The binder covered a largely helical surface of the ribonuclease VapC from Alphaproteobacteria, where leucine and phenylalanine side chains lay among polar and charged groups. It met this surface with two helices and a C-terminal loop.

Target sequence: MIVVDTSALVAILQHEPSAPACQKILEHESRVLISAGTFVEAMIVSRRRGFASTMEQFLHASISEIVPVTAERALLVAEANAMWGKSIHPAGLNFGDCFAYATAKEFGCPLLYIGNDFSRTDVVSAIARV

Starting binder, 64 residues: MDFRKEFLRFFDKYSEKKIKKLEEELGAKLTPEEKLKAINEIFDEILEEFFASRGFFSKKDRKF

A model of the two together, with the target as the first chain:
């Protein structure tokens, strides 16, 4: 079971060097989760860059479950910002990052992400690192 | 019906093949933005080819 961040979806659709690793993990996992907050971020990013239809269809094809943002989960996302957020901690999580982080922590599973945005947090990366 | 894993395999192979063909025709590597544009332009074709390879007929076969 894994949670997906927007960065991994974009990396796949751009065929970045990390895309094969992301696709292999998505292929092998039995349950692939995304926060509804992360889903919104992915749609906003893809719409702004002109590939919204592709992103939406890819999300439906690649994701097992969309995790709703309840009142309780909203508090967990706010706590993620209080702990790791920009101007608070060197990890510097933005608003969207906090949904992905909080969801991975709630479900006790790795987060699939690209780059260093979560590397200074305690979240486990789904991509094996050296 | 859940074709998630099979689609991900198909998408990876199909998209890589198309990008390599474009790079050969250009004689140059594509940037990430150029790759995104190419994938975006062919995404409906990827879905159609995937479902056709599974024998699904024309009734909204581009949806999961």
């Amino acid at each position: 079971m894994i949670v997906v961040d927007t960065s991994a979806l974009v990396a796949i659709l751009q065929h970045e060097p990390s895309a094969p690793a992301c696709q292999k993990i998505l292929e092998h996992e039995s349950r692939v989760l995304i926060s509804a907050g992360t889903f919104v971020e992915a749609m906003i990013v893809s719409r702004r860059r002109g590939f919204a239809s592709t992103m939406e269809q890819f999300l439906h094809a690649s994701i097992s479950e969309i995790v709703p943002v309840t009142a309780e989960r909203a508090l967990l996302v706010a706590e993620a910002n209080a702990m790791w957020g920009k101007s608070i901690h060197p990890a510097g999580l933005n608003f969207g990052d906090c949904f992905a982080y909080a969801t991975a922590k709630e479900f006790g599973c790795p987060l699939l992400y690209i780059g260093n945005d979560f590397s200074r947090t305690d979240v486990v990366s789904a991509i094996a690192r050296v | 019906m859940d074709f998630r894993k099979e689609f991900l395999r198909f998408f990876d192979k199909y998209s890589e093949k198309k990008i390599k063909k474009l790079e050969e025709e250009l004689g140059a590597k594509l940037t990430p933005e150029e790759k995104l544009k190419a994938i975006n332009e062919i995404f409906d074709e990827i879905l159609e080819e995937f479902f056709a390879s599974r024998g699904f007929f024309s009734k909204k076969d581009r949806k999961f």

Every structure and outcome described here was computed, not measured. Each design carried substitutions in the binder and was compared with the current lead, initially the starting sequence.

## Design 1: P32N and L36W

In the binder's second helix, Pro32 rested against target Gln14, and Leu36 against target Leu13, Gln14 and Phe51. Upon P32N and L36W, the complex was predicted to form far less readily. No reliable binding arrangement emerged. Tryptophan may have been too bulky for the leucine's site, but the asparagine could also have been responsible.

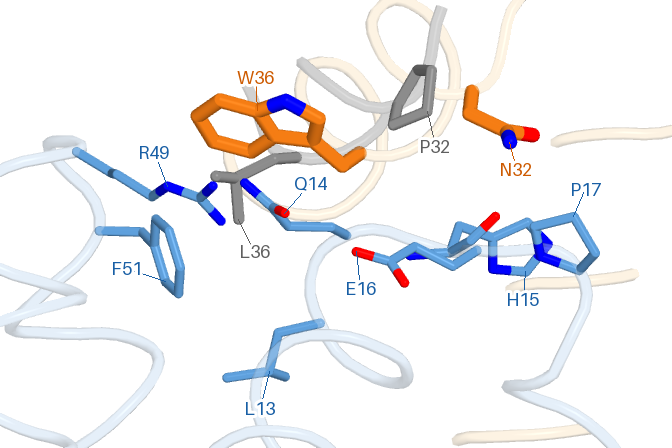
L36W and P32N near target Leu13, Gln14 and Phe51, with old side chains gray, new ones orange and target residues blue. Throughout, dashed lines are the polar contacts of just the one model drawn; only those that persist from model to model count as bonds in the text.

## Design 2: A38V and L47V

Also in the second helix, Ala38 had no persistent target contact, while Leu47 lay against target Gln57. Together, A38V and L47V strengthened the predicted interaction, and this design became the current lead. Val38 still made no lasting contact and Val47 only grazed Gln57, so the contacts did not explain the gain.

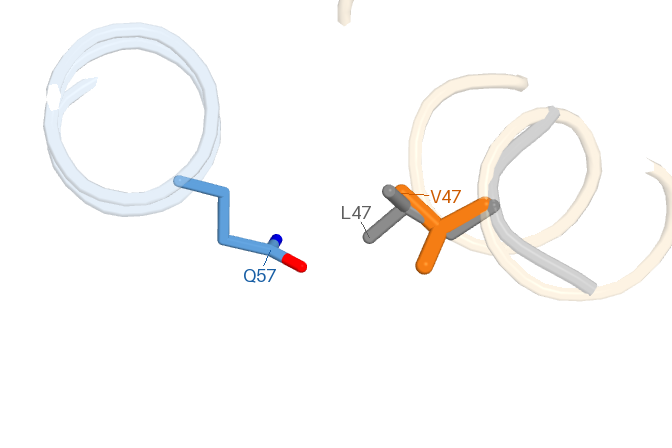
L47V beside target Gln57.

## Design 3: R9N and F64K

Arg9, in the binder's first helix, formed a salt bridge with target Glu27, and the terminal Phe64 leaned on target Ala61. R9N with F64K brought a loss of predicted affinity. Asn9 scarcely reached Glu27 and Lys64 found no stable partner. Losing the charge pair, the nonpolar contact or both probably outweighed a salt bridge regained between binder Glu33 and target Arg49.

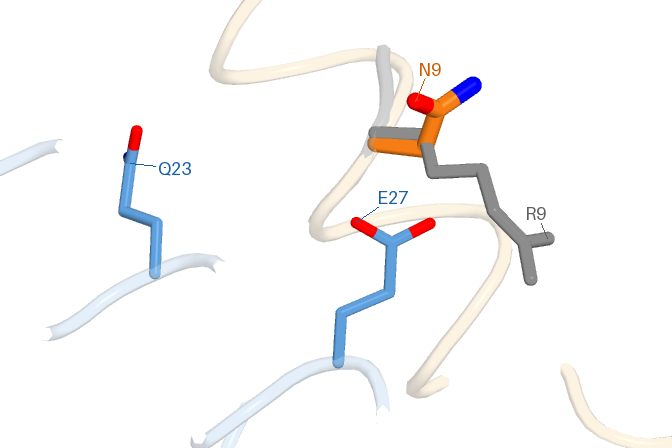
R9N near target Gln23 and Glu27.

## Design 4: P32N and F43V

Binder Pro32 touched target Gln14, and Phe43, in the second helix, spanned target Thr54, Gln57 and Phe58. With P32N and F43V, computed binding was greatly weakened. The binder had no dependable placement. Valine is short and poorly suited to helices, but P32N had now appeared in two such losses, so neither substitution could be singled out.

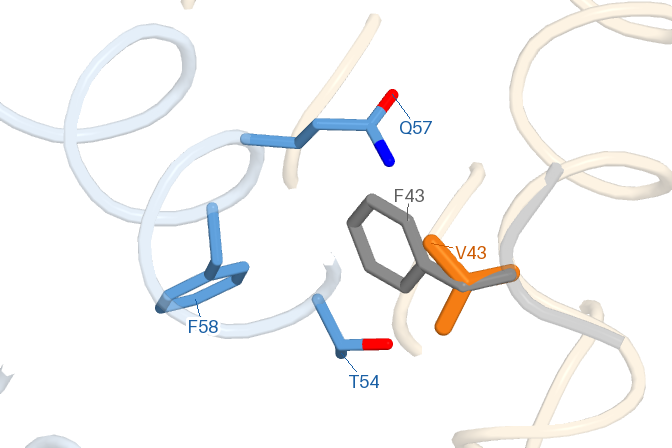
F43V, overlaid on the earlier pose, with target Thr54, Gln57 and Phe58.

## Design 5: R4I and I39V

Arg4, early in the binder's first helix, hydrogen-bonded to the backbone of target Leu26 and Glu29 and touched target Ser62. Binder Ile39 met target Leu13. R4I and I39V were predicted to disfavor binding strongly. No convincing complex was obtained. Isoleucine has neither arginine's reach nor its polar tip, a plausible cause that this pair alone could not establish.

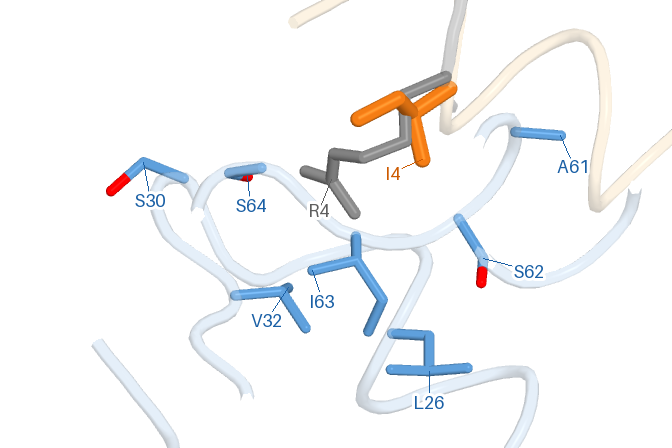
R4I, overlaid on the earlier pose, near target Leu26, Ser62 and Ile63.

## Design 6: D12W and I39V

Asp12, in the binder's first helix, touched only target Gln23, and binder Ile39 lay against target Leu13. With D12W and I39V, the binder ranked above the current lead in predicted binding and replaced it. Trp12 spread across target His15, Ala19, Pro20 and Gln23, Val39 kept the Leu13 contact, and binder Ser15 gained a hydrogen bond to target His15.

The broad indole ring probably covered surface that aspartate had left exposed, although its effect was not isolated. The tolerance of Val39 here also pointed to R4I as the likelier liability in design 5.

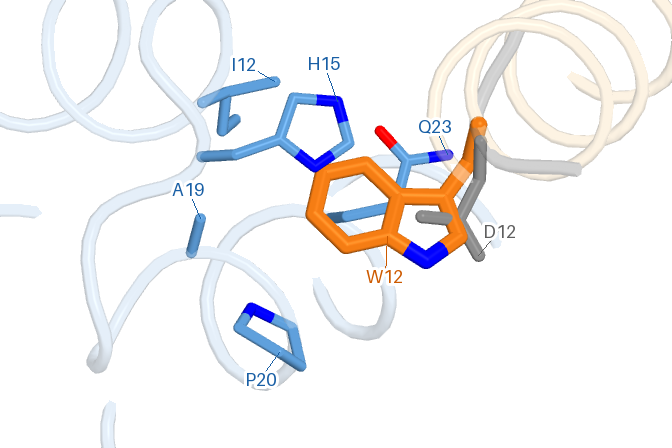
D12W among target Ile12, His15, Ala19, Pro20 and Gln23.

## Design 7: P32S and K35R

In the current lead, Pro32 touched target Gln14 and Glu16, and Lys35, a helical turn away, lay against target His15. Upon P32S and K35R, the modelled complex formed about as readily. Ser32 kept Gln14 and hydrogen-bonded to target Glu16, while Arg35 added hydrogen bonds to the backbone of target Gln14 and His15. Such bonds may have done little more than replace bonds to water.

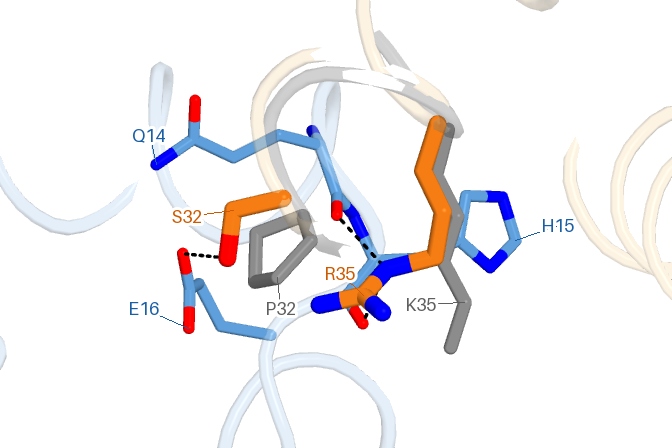
K35R and P32S beside target Gln14, His15 and Glu16.

## Design 8: K35E and F43A

Binder Lys35 contacted target His15, and binder Phe43 covered target Thr54, Gln57 and Phe58. K35E with F43A sharply weakened the predicted interaction. No trustworthy pose remained. Glutamate may have been repelled by the nearby target Glu16, or alanine may have left too large a gap.

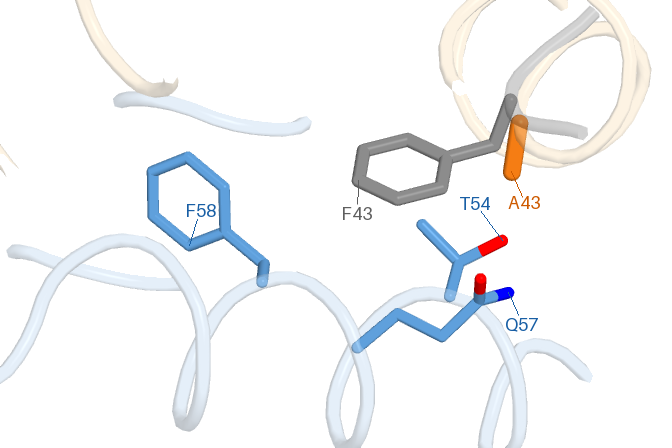
F43A, overlaid on the earlier pose, with target Thr54, Gln57 and Phe58.

## Design 9: K5R and F43L

Lys5, in the binder's first helix, rested on target Glu27, and binder Phe43 on target Thr54, Gln57 and Phe58. The K5R and F43L variant showed a large loss of predicted affinity. Arg5 hydrogen-bonded to the backbone of target Glu27 and His28, but Leu43 retained only Thr54. Among other shifts, binder Phe11 lost target Leu13 and binder Lys35 moved from target His15 to Gln14. The pair may have unsettled the wider interface.

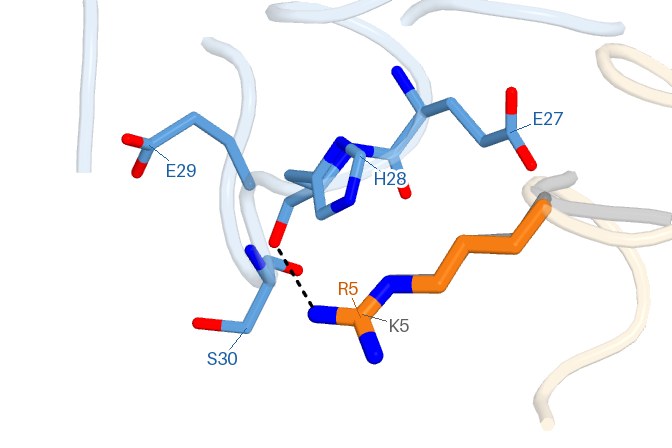
K5R near target Glu27, His28, Glu29 and Ser30.

## Design 10: K35R and F43M

Binder Lys35 lay against target His15, and binder Phe43 against target Thr54, Gln57 and Phe58. K35R and F43M left computed binding essentially unchanged. Arg35 hydrogen-bonded to the His15 backbone, and Met43 kept all three of the ring's partners. A long, flexible, nonpolar chain could apparently stand in for the aromatic ring.

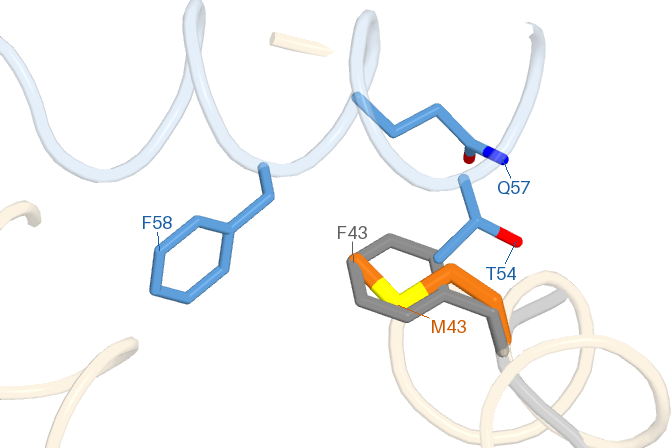
F43M with target Thr54, Gln57 and Phe58.

## Design 11: K35R and N40D

Binder Lys35 touched target His15. Asn40, in the second helix, rested on target Phe51 and hydrogen-bonded to target Thr54 and the backbone of target Gly50. K35R and N40D had a neutral influence on predicted binding. Arg35 again bonded to the His15 backbone. Asp40 kept Phe51 and Thr54 but lost Gly50, as expected of a carboxylate that cannot donate a hydrogen bond. That bond appeared dispensable.

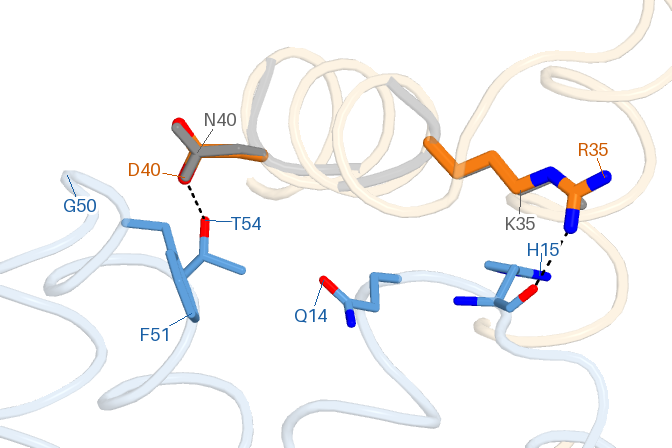
N40D and K35R near target Gln14, His15, Gly50, Phe51 and Thr54.

## Design 12: K5V and K35R

The binder's Lys5 and Lys35 touched target Glu27 and His15, respectively. With K5V and K35R, the binder ranked alongside the current lead in predicted binding. Val5 still met Glu27, suggesting that this contact needed no positive charge. Arg35 repeated its backbone hydrogen bond to His15, again without evident benefit.

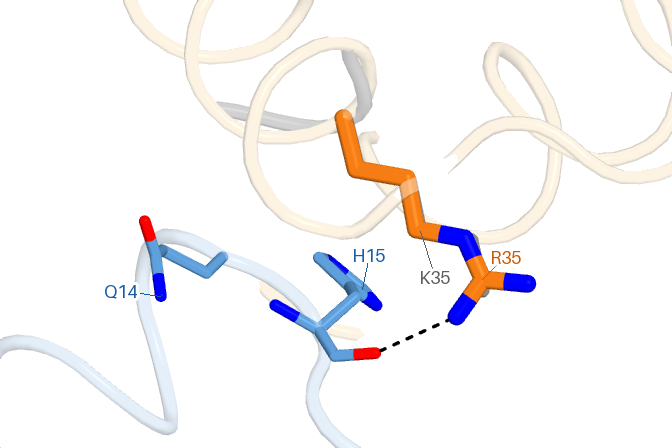
K35R beside target Gln14 and His15.

## Design 13: N40D and F43M

Binder Asn40 engaged target Gly50, Phe51 and Thr54, and binder Phe43 met target Thr54, Gln57 and Phe58. Upon N40D and F43M, the complex was expected to form about as readily. Only the Gly50 bond was lost at these positions, while binder Arg4 gained contacts with target Ile63 and Ser64. Both substitutions thus seemed tolerable without help from Arg35.

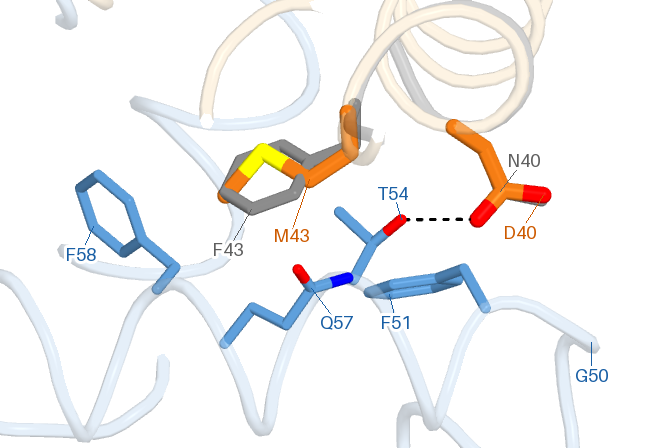
F43M and N40D with target Gly50, Phe51, Thr54, Gln57 and Phe58.

## Design 14: K5V and K37D

Binder Lys5 touched target Glu27, whereas Lys37, in the second helix, had no regular partner on the target. K5V and K37D left the predicted interaction much as it was. Val5 kept Glu27, and Asp37 stayed out of the interface, which probably explained why its charge reversal mattered little.

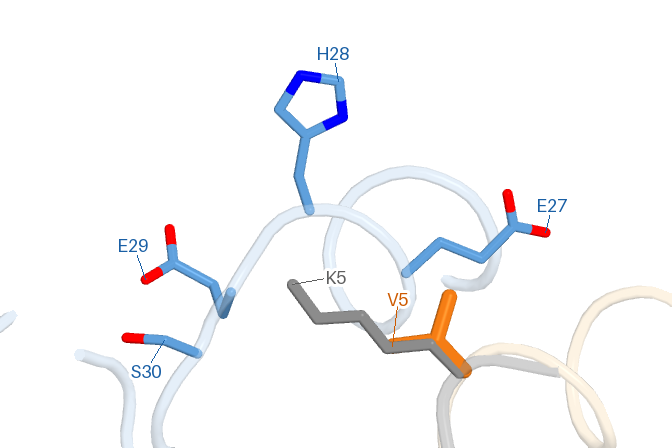
K5V near target Glu27, His28, Glu29 and Ser30.

## Design 15: F7L and N40D

Phe7, in the binder's first helix, lay on target Ala61, and binder Asn40 engaged target Gly50, Phe51 and Thr54. F7L with N40D gave roughly equal predicted affinity. Leucine seemed sufficient to cover the small alanine, and Asp40 behaved as before. Binder Arg4 traded its usual partners for target Ala61 and the Ile63 backbone, while binder Lys5 took over the bond to target Leu26.

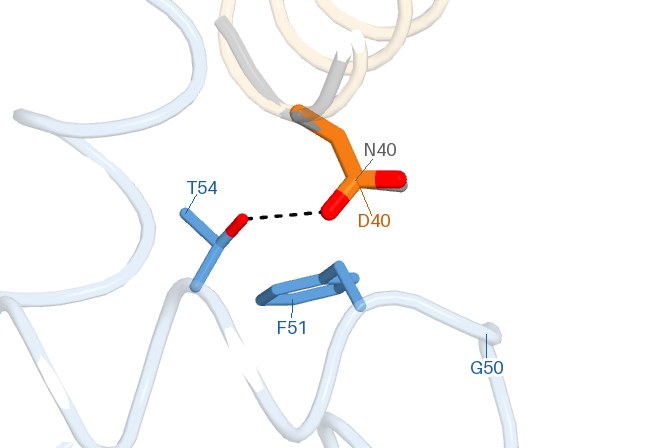
N40D near target Gly50, Phe51 and Thr54.

## Design 16: E16L and F43N

Glu16 of the binder's first helix only brushed target His15, and binder Phe43 covered target Thr54, Gln57 and Phe58. After E16L and F43N, computed binding was about the same. Leu16 settled against His15, Asn43 kept only Thr54, and binder Lys5 replaced Arg4 in bonding to the backbone of target Leu26 and Glu29.

Leu16 may have offset a loss at position 43. However, Leu43 had kept the same lone contact in design 9, so reduced coverage there could not alone explain that design's large decline.

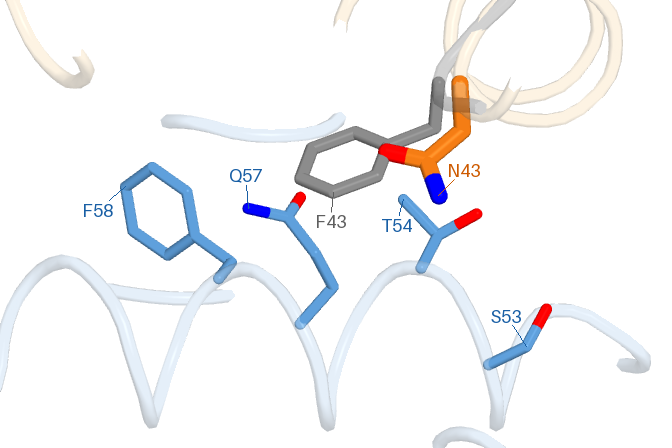
F43N with target Ser53, Thr54, Gln57 and Phe58.

## Design 17: F11Y and I19F

In the binder's first helix, Phe11 nestled against target Ile12, Leu13 and Phe58, and Ile19 touched target His15. F11Y and I19F were predicted to have little net influence on binding. Tyr11 hydrogen-bonded to His15 and the Ile12 backbone, and Phe19 kept the His15 contact, but both Tyr11 and binder Val39 lost Leu13. The polar gains may have been balanced by lost nonpolar contact.

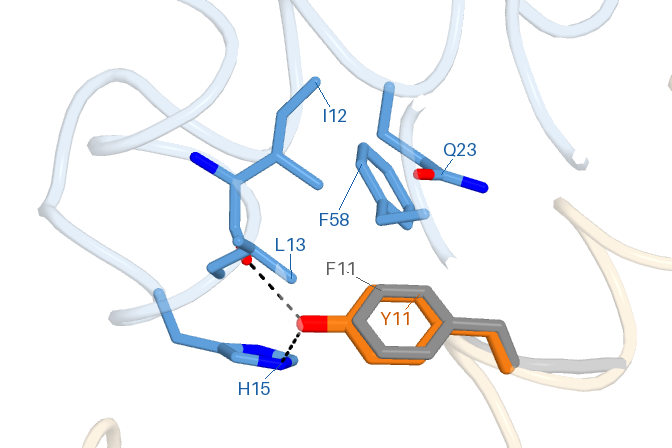
F11Y among target Ile12, Leu13, His15, Gln23 and Phe58.

## The resulting binder

Design 6 remained the best overall, carrying D12W, A38V, I39V and L47V. Its interface was modelled with confidence, and its predicted binding far exceeded that of the starting binder.

Final sequence: MDFRKEFLRFFWKYSEKKIKKLEEELGAKLTPEEKLKVVNEIFDEIVEEFFASRGFFSKKDRKF

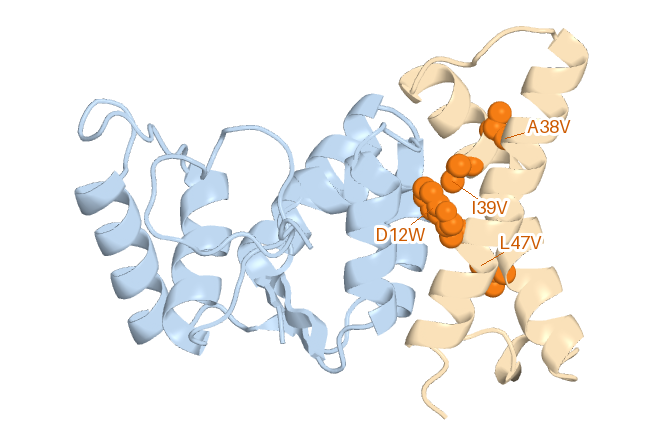
The final complex, with the target pale blue, the binder pale orange and the substituted side chains as orange spheres.

## What the target favored

The predictions favored a nonpolar core, with binder Leu8, Phe11, Leu36 and Val39 covering target Leu13, Leu26, Phe51 and Phe58, extended by a large aromatic at binder position 12 over target His15, Ala19, Pro20 and Gln23. At binder position 43, phenylalanine or methionine best covered target Thr54, Gln57 and Phe58, although asparagine was tolerated alongside E16L.

Around this core, the models supported keeping binder Arg4 near the target's backbone, Arg9 opposite target Glu27 and Phe64 on target Ala61. They accepted lysine or arginine at binder position 35 and asparagine or aspartate at 40, but extra hydrogen bonds alone brought no clear gain.

The predictions counseled against R4I, P32N, L36W, K35E, K5R, R9N with F64K, and valine, alanine or leucine at position 43. Each was tested only in a pair, so these cautions applied most firmly to the combinations tried.